# Designing a nanobody against a pectinesterase inhibitor domain

The target was a pectinesterase inhibitor domain-containing protein.

Target sequence: MGLGNKFLAAFLASLALSIFSINPSSEAARVNSAVIGTTNSEFIKSSCQSTTYPHLCYTSLSSHASEIGADPELLARTALTVAVQGARSTSTCLVKMAAQSYNITRREAGAMHDCVEEMRDSVDQIRKSMEEMKELSGPRFEIIMSDVETWVSAALTDQDTCMDGFAGKALDGSLKAAVKLQIRKVAHLTSNALALINNFASSHH

Starting nanobody, numbered sequentially rather than by an antibody scheme: QLQLVESGGGLVQAGGSMRLSCAASRNFPVIMMGWHRQAPGKQRELVAKIAKTYIRYADSVKGRFTISRDNTKNTVYLQMNSLKVEDTAVYYCAAAVFQERRRYWGQGTQVTVSS

Folding the sequences together gives this model.
Amino acid sequence: MGLGNKFLAAFLASLALSIFSINPSSEAARVNSAVIGTTNSEFIKSSCQSTTYPHLCYTSLSSHASEIGADPELLARTALTVAVQGARSTSTCLVKMAAQSYNITRREAGAMHDCVEEMRDSVDQIRKSMEEMKELSGPRFEIIMSDVETWVSAALTDQDTCMDGFAGKALDGSLKAAVKLQIRKVAHLTSNALALINNFASSHH
Amino acid sequence: QLQLVESGGGLVQAGGSMRLSCAASRNFPVIMMGWHRQAPGKQRELVAKIAKTYIRYADSVKGRFTISRDNTKNTVYLQMNSLKVEDTAVYYCAAAVFQERRRYWGQGTQVTVSS
Repeated sequence: MGLGNKFLAAFLASLALSIFSINPSSEAARVNSAVIGTTNSEFIKSSCQSTTYPHLCYTSLSSHASEIGADPELLARTALTVAVQGARSTSTCLVKMAAQSYNITRREAGAMHDCVEEMRDSVDQIRKSMEEMKELSGPRFEIIMSDVETWVSAALTDQDTCMDGFAGKALDGSLKAAVKLQIRKVAHLTSNALALINNFASSHH
Repeated sequence: QLQLVESGGGLVQAGGSMRLSCAASRNFPVIMMGWHRQAPGKQRELVAKIAKTYIRYADSVKGRFTISRDNTKNTVYLQMNSLKVEDTAVYYCAAAVFQERRRYWGQGTQVTVSS
């Protein structure tokens, strides 16, 4: 008896009457849950059409469909949570790459140092934005959303500045390729989060 | 295109003070402004940045430098107190515009701290 699925355990302990009750109700509940899940996924998919990376927007958020429902505020907050998790992961990865880099040029070391600092700032600004989103209220809505839009946009610029620091053929190589791969992923998540935040802020009026 | 105009650099004795300013073109939604510096033979480094209530300072200048911004003029200021010879550098203004995925730079102003 697997207790990880409590509904399966319940049906085995029952009499014939509970078997009838469980079977019809369980199938109907599963169908209703599937329909609700499809409807919530359509809300996410539709909302993601306004982002620069609609496929990533959908795939990064669809596993949260039941939590988000059709709530634009929860959609925006979840997208920001996904972005900050990506930013923290990327920041950790860049710090490790910086600590483990050897036989790199002075220009590569400088570009890497700047990128680590830019990502630290980016993480801080996204985290501060999440903290302010928790304080949303009617009287403070406009101020908070303006702060959040400002900081998430600044965080995205920091991520792009890191990528731009590796521009030019003189820096071509495995380090540049690895850094750009990491930054591109988080920049796409951050861009999508900013778009969904802008949509939420605009639609609230 | 956004233009940044720096002013206020020059020569100052150690222990002294100096104020830098940088004006950004009007009618741009500037979300971040700040200062970086580059000493001879060294890489450009952050000094301070400001985006609304978010402010960050380099560790080397905390307690001595203060960044502030006048949004009505799109102008950022750097008040530099208790200046040290190590603060000698070209200071660059930086700015970011809302949803423009790039950073803008001024031409720089020399700050020289003599002992």

All structures and binding effects here were predicted rather than measured, so experiments might show something different.

## K52N and T53W

By the model's reckoning, the K52N and T53W variant bound far more weakly than the starting design. In the binder's CDR2, K52 had formed a salt bridge with target D147 and a hydrogen bond with S146, while T53 only grazed the target. The variant docked differently, with N52 against target L156, T157 and D160, and W53 against target L156, A187 and H188. The effects of lost charge and added bulk could not be separated, and neither replacement was kept.

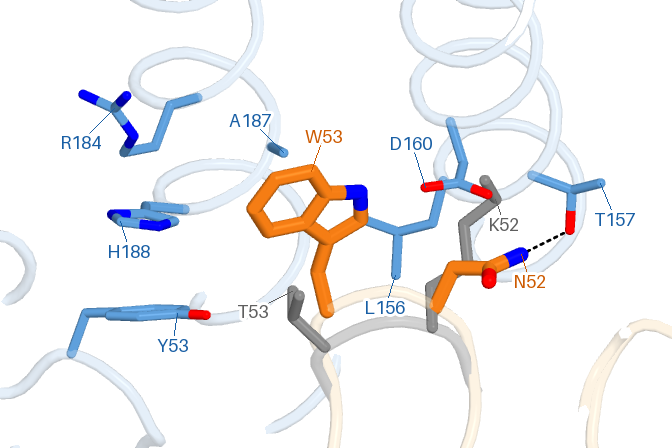
K52N and T53W, with the old binder laid onto the new pose, showing old side chains in gray, new ones in orange and target residues including L156, T157, D160 and H188 in blue. The close-ups each come from a single predicted structure, whose polar contacts are dashed; a bond that most other predictions lack is treated as absent in the text.

## R56S

For the R56S variant, predicted affinity declined sharply. In CDR2, R56 had formed salt bridges with target E117 and D121, despite lying near the target's positive R120. With serine, the binder could not be placed reliably, plausibly because a short, neutral side chain could not replace those bridges. Arginine stayed.

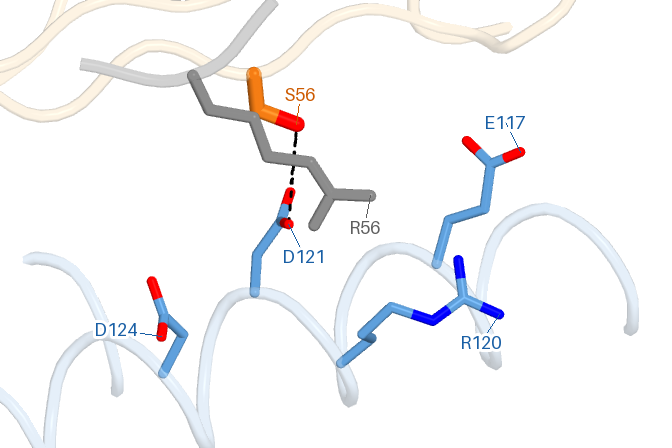
R56S with target E117, R120, D121 and D124.

## F98W and R101K

The prediction for F98W with R101K placed it far below the starting design. In CDR3, F98 had rested against target E149 and S153. Binder R101 had lain against target L156, formed a salt bridge with D160 and hydrogen-bonded to the target's Y53. No dependable pose emerged to show which replacement did the damage, and both were dropped.

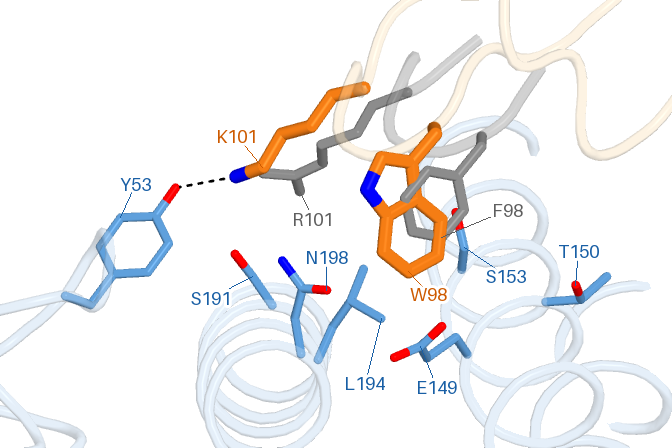
F98W and R101K with target Y53, E149, S153 and L194.

## R102F

Next came R102F, which was predicted to reduce binding greatly. This CDR3 arginine had only brushed target T157, yet the variant had no reliable pose, so the contacts did not explain the loss. Arginine was retained.

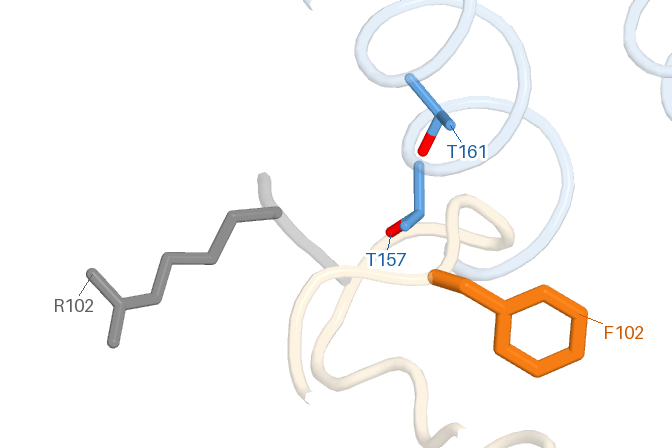
R102F laid onto the earlier design's pose, with target T157 and T161.

## I31L and A96Q

Together, I31L and A96Q greatly decreased the binder's predicted affinity. I31 in CDR1 had sat against target T150, S153 and A154, and A96 in CDR3 against target T157. A reshaped or longer side chain may have fitted poorly so close to the helix, but there was no trustworthy pose to confirm this. Both replacements were discarded.

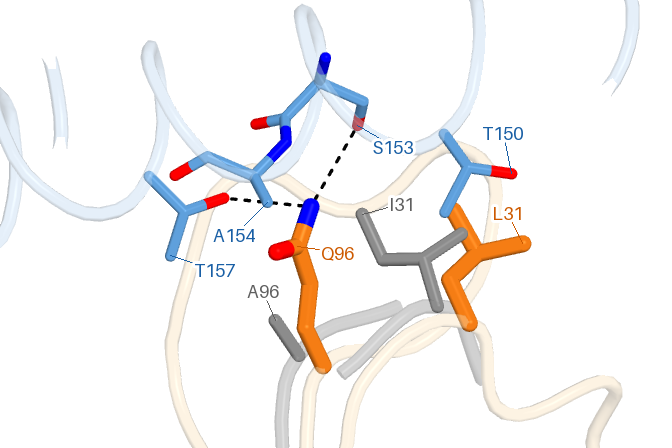
I31L and A96Q with target T150, S153, A154 and T157.

## K49H

K49H was worth a look, because it severely impaired modelled binding. In CDR2, K49 had formed salt bridges with target D121 and D158. The variant adopted another pose, with H49 touching target S146 and hydrogen-bonding to E149. Histidine, shorter and mostly uncharged, probably could not hold the two aspartates, and lysine stayed.

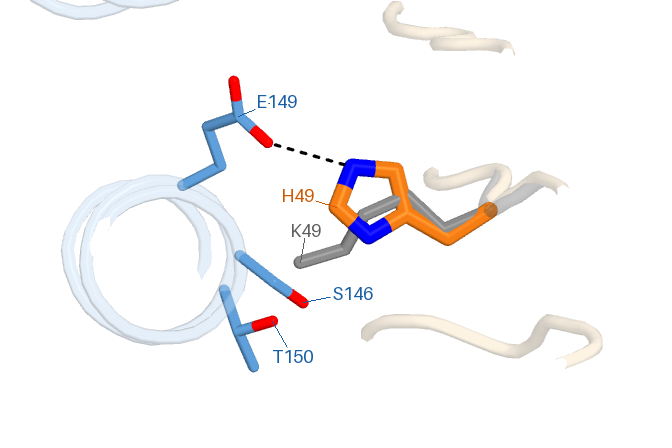
K49H, with the old binder laid onto the new pose, beside target S146, E149 and T150.

## K52S

By the model's reckoning, the K52S variant bound about as well as the starting design. Serine gave up lysine's contacts with target S146 and T150 and exchanged the D147 salt bridge for a hydrogen bond. The charge at binder position 52 therefore seemed dispensable, although K52S was not adopted.

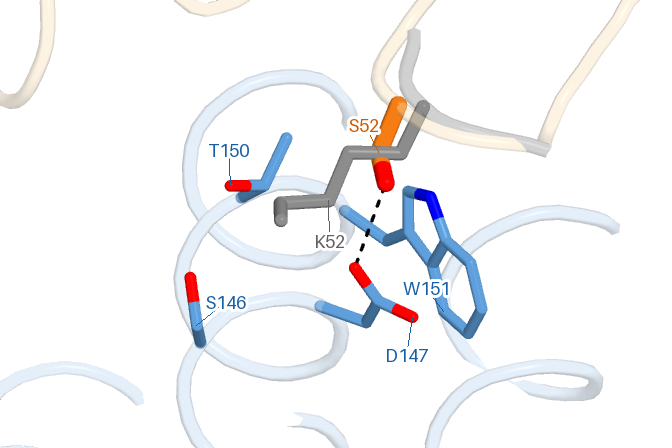
K52S with target S146, D147, T150 and W151.

## F98L

For the F98L variant, predicted affinity improved. Leucine kept the contact with target E149 and lost the one with S153. Elsewhere, binder R56 gained a salt bridge with target D124 and no longer lay close to R120. The smaller side chain may have let the nanobody settle into better charge pairing. This became the best design so far.

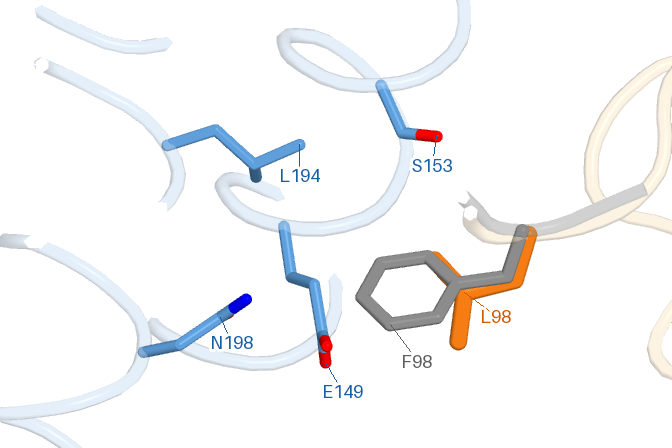
F98L with target E149, S153, L194 and N198.

## I31V and R101A

The prediction for I31V with R101A put it far below the best design so far. Binder V31 reached target T150 but no longer S153 or A154. Binder A101 still touched target L156 and gained a backbone hydrogen bond to T157, but lost both the packing and the salt bridge with D160. Despite some new contacts elsewhere, CDR2 also lost hydrogen bonds to target S146 and W151. The pair was not kept.

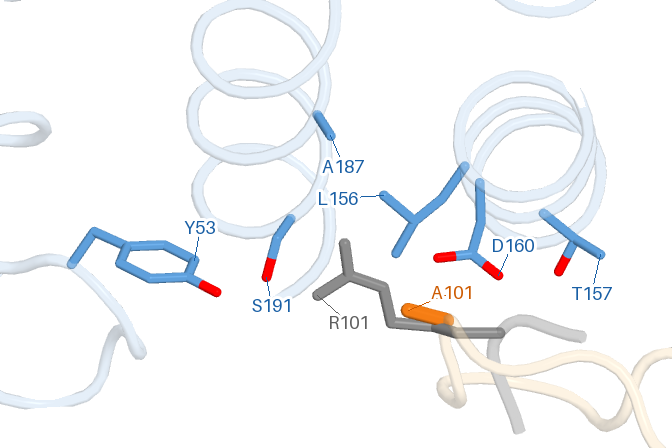
R101A with target Y53, L156, T157 and D160.

## I31V

Taken alone, I31V was predicted to leave binding about the same. Valine, one carbon smaller, retained target T150 and A154 but not S153, and binder R56 lost its bridge to target D124. The previous loss thus seemed to stem from R101A or from the combination. Isoleucine stayed.

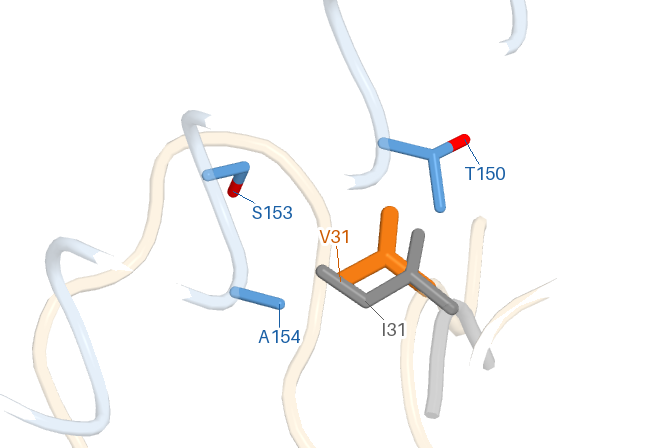
I31V with target T150, S153 and A154.

## A51V and Q99N

The A51V and Q99N replacements increased the binder's predicted affinity. In CDR2, V51 kept the backbone hydrogen bond to target W151 and added nonpolar contact with W151 and A154. In CDR3, N99 preserved the backbone hydrogen bond to target S153. Binder K49 gained a salt bridge with target E118, and binder Y54 a hydrogen bond with target D124, while a few other contacts disappeared.

Better coverage of the hydrophobic patch was a plausible cause, but neither replacement was tested alone. Both were carried forward.

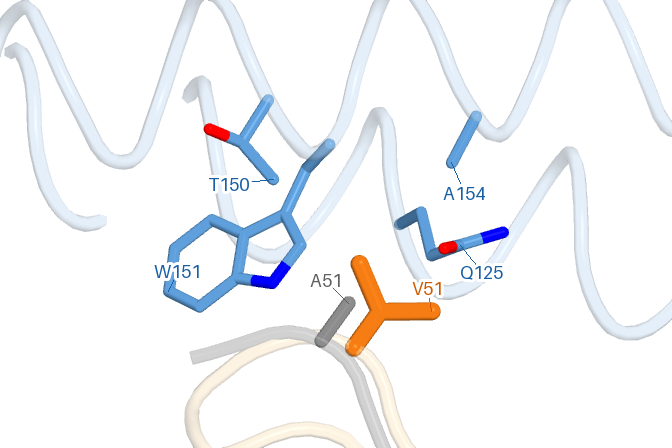
A51V with target Q125, T150, W151 and A154.

## R101P

R101P merited a look, because it improved modelled binding. Proline gave up the salt bridge with target D160 but still lay against L156 and D160, and its backbone accepted a hydrogen bond from T157. Binder M32 gained contact with target A154 and T157, although binder V51 and K52 each lost a hydrogen bond.

A positive charge at position 101 was apparently unnecessary. Alanine had made the same backbone bond, so proline's advantage may have come from keeping contact with target D160 while stiffening the loop. R101P joined the best design so far.

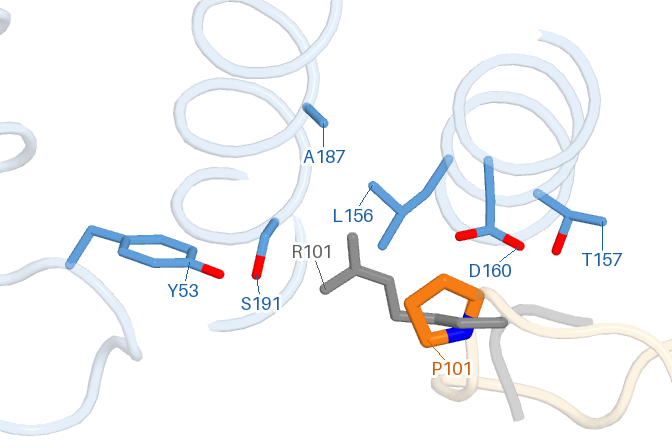
R101P with target Y53, L156, T157 and D160.

## P101K and R102N

By the model's reckoning, the P101K and R102N variant was about as good a binder as the best design so far. Lysine reproduced proline's contacts with target L156, T157 and D160, and asparagine, like arginine before it, only skimmed D160. This tolerance of K101 cast suspicion on F98W in the earlier pair, though the surrounding sequence had since changed. Neither replacement was adopted.

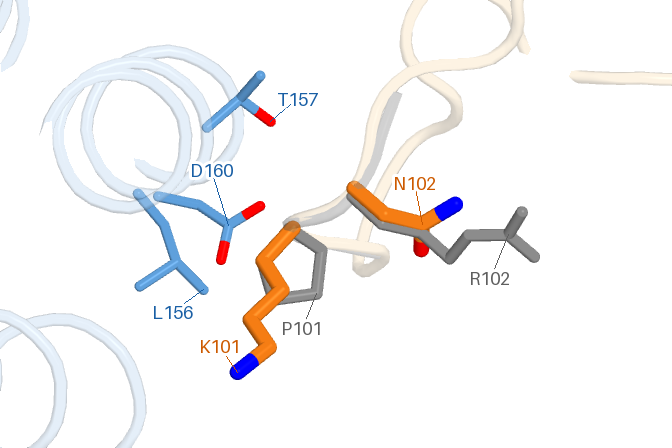
P101K and R102N with target L156, T157 and D160.

## V51A and R102V

For the V51A and R102V variant, computed affinity fell steeply. Alanine lost valine's hold on target W151 and A154, and binder Y54 lost its hydrogen bond to target D124 and its contact with K128. Binder V102 hardly reached the target. The lost packing offered one explanation, but R102F had already suggested that a hydrophobic residue at 102 could be costly by itself. Both replacements were dropped.

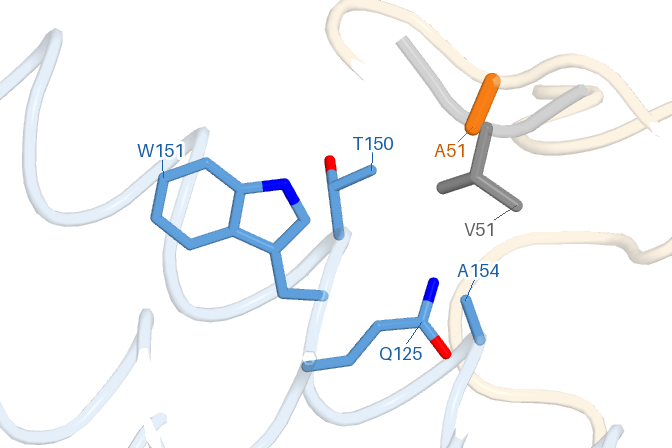
V51A with target Q125, T150, W151 and A154.

## P101W

The prediction for P101W placed it roughly level with the best design so far. Tryptophan kept proline's contacts with target L156, T157 and D160 and extended to A187 and S191. The extra surface brought no clear benefit, so proline stayed.

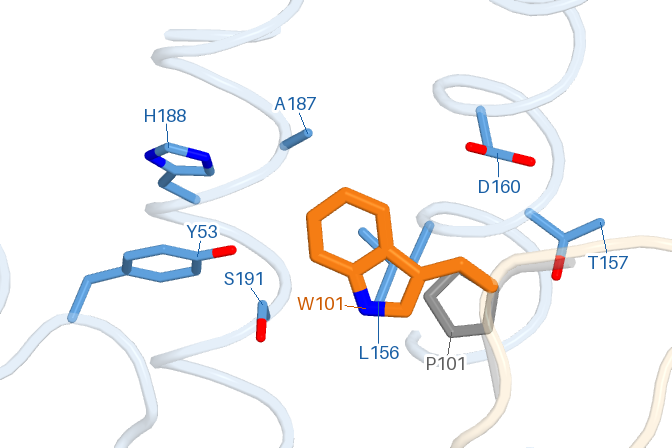
P101W with target L156, T157, D160, A187 and S191.

## Y54L

Next came Y54L, which was predicted to reduce binding. This CDR2 tyrosine had hydrogen-bonded to target D121 and D124 while lying against Q125, K128 and W151. Leucine retained only the last two of these partners. Lacking the ring's reach and the hydroxyl, it probably suited this partly acidic surface less well, and tyrosine stayed.

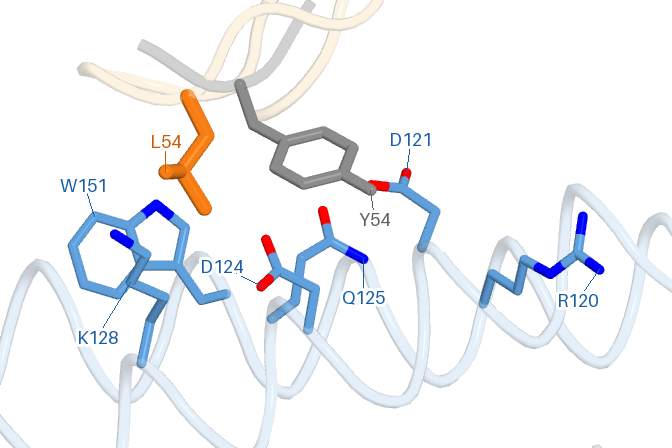
Y54L with target D121, D124, Q125, K128 and W151.

## L98I

The L98I replacement left the binder's expected affinity essentially unaltered. Isoleucine kept the contact with target E149 and added one with S153, suggesting that either aliphatic shape fitted. Leucine was retained.

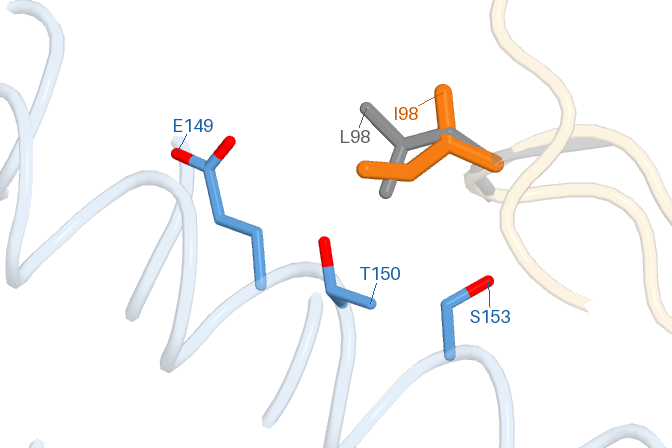
L98I with target E149, T150 and S153.

## The final design

The best design overall carried A51V, F98L, Q99N and R101P. It had a confidently modelled interface and was predicted to bind far better than the starting nanobody.

Final sequence: QLQLVESGGGLVQAGGSMRLSCAASRNFPVIMMGWHRQAPGKQRELVAKIVKTYIRYADSVKGRFTISRDNTKNTVYLQMNSLKVEDTAVYYCAAAVLNEPRRYWGQGTQVTVSS

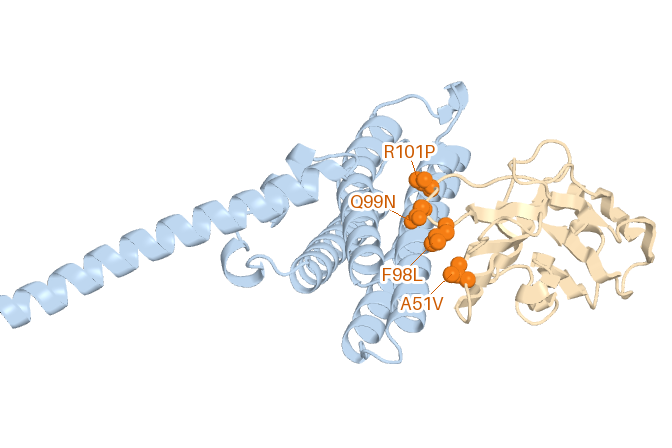
The whole final complex, with the target in pale blue, the binder in pale orange and the side chains that differ from the start as orange spheres.

## What this target wanted from a binder

The predictions favored positive and hydrogen-bonding side chains opposite the target's acidic helical face. Binder K49 paired with target E118, D121 and D158, binder R56 paired with target E118 and D121, and binder Y54 hydrogen-bonded to target D121 and D124. The one replacement tried at each was costly. Binder R103 paired with target D164 but was never varied, while K52 could give up its charge.

Nearby, the predictions favored modest nonpolar side chains on the binder: isoleucine or valine at 31, leucine or isoleucine at 98, and valine at 51 against target W151 and A154, although that gain came together with N99. At binder position 101, proline improved on arginine, and tryptophan or lysine (alongside N102) did about as well as proline. All three covered target L156 and D160 and made a backbone hydrogen bond to T157.

The predictions argued against removing the binder's charge at 49 or 56, replacing Y54 with leucine, or putting phenylalanine at 102. Tryptophan at 53 or 98, glutamine at 96, alanine at 101 and valine at 102 were also suspect, but less certainly, because each was tried only alongside another replacement.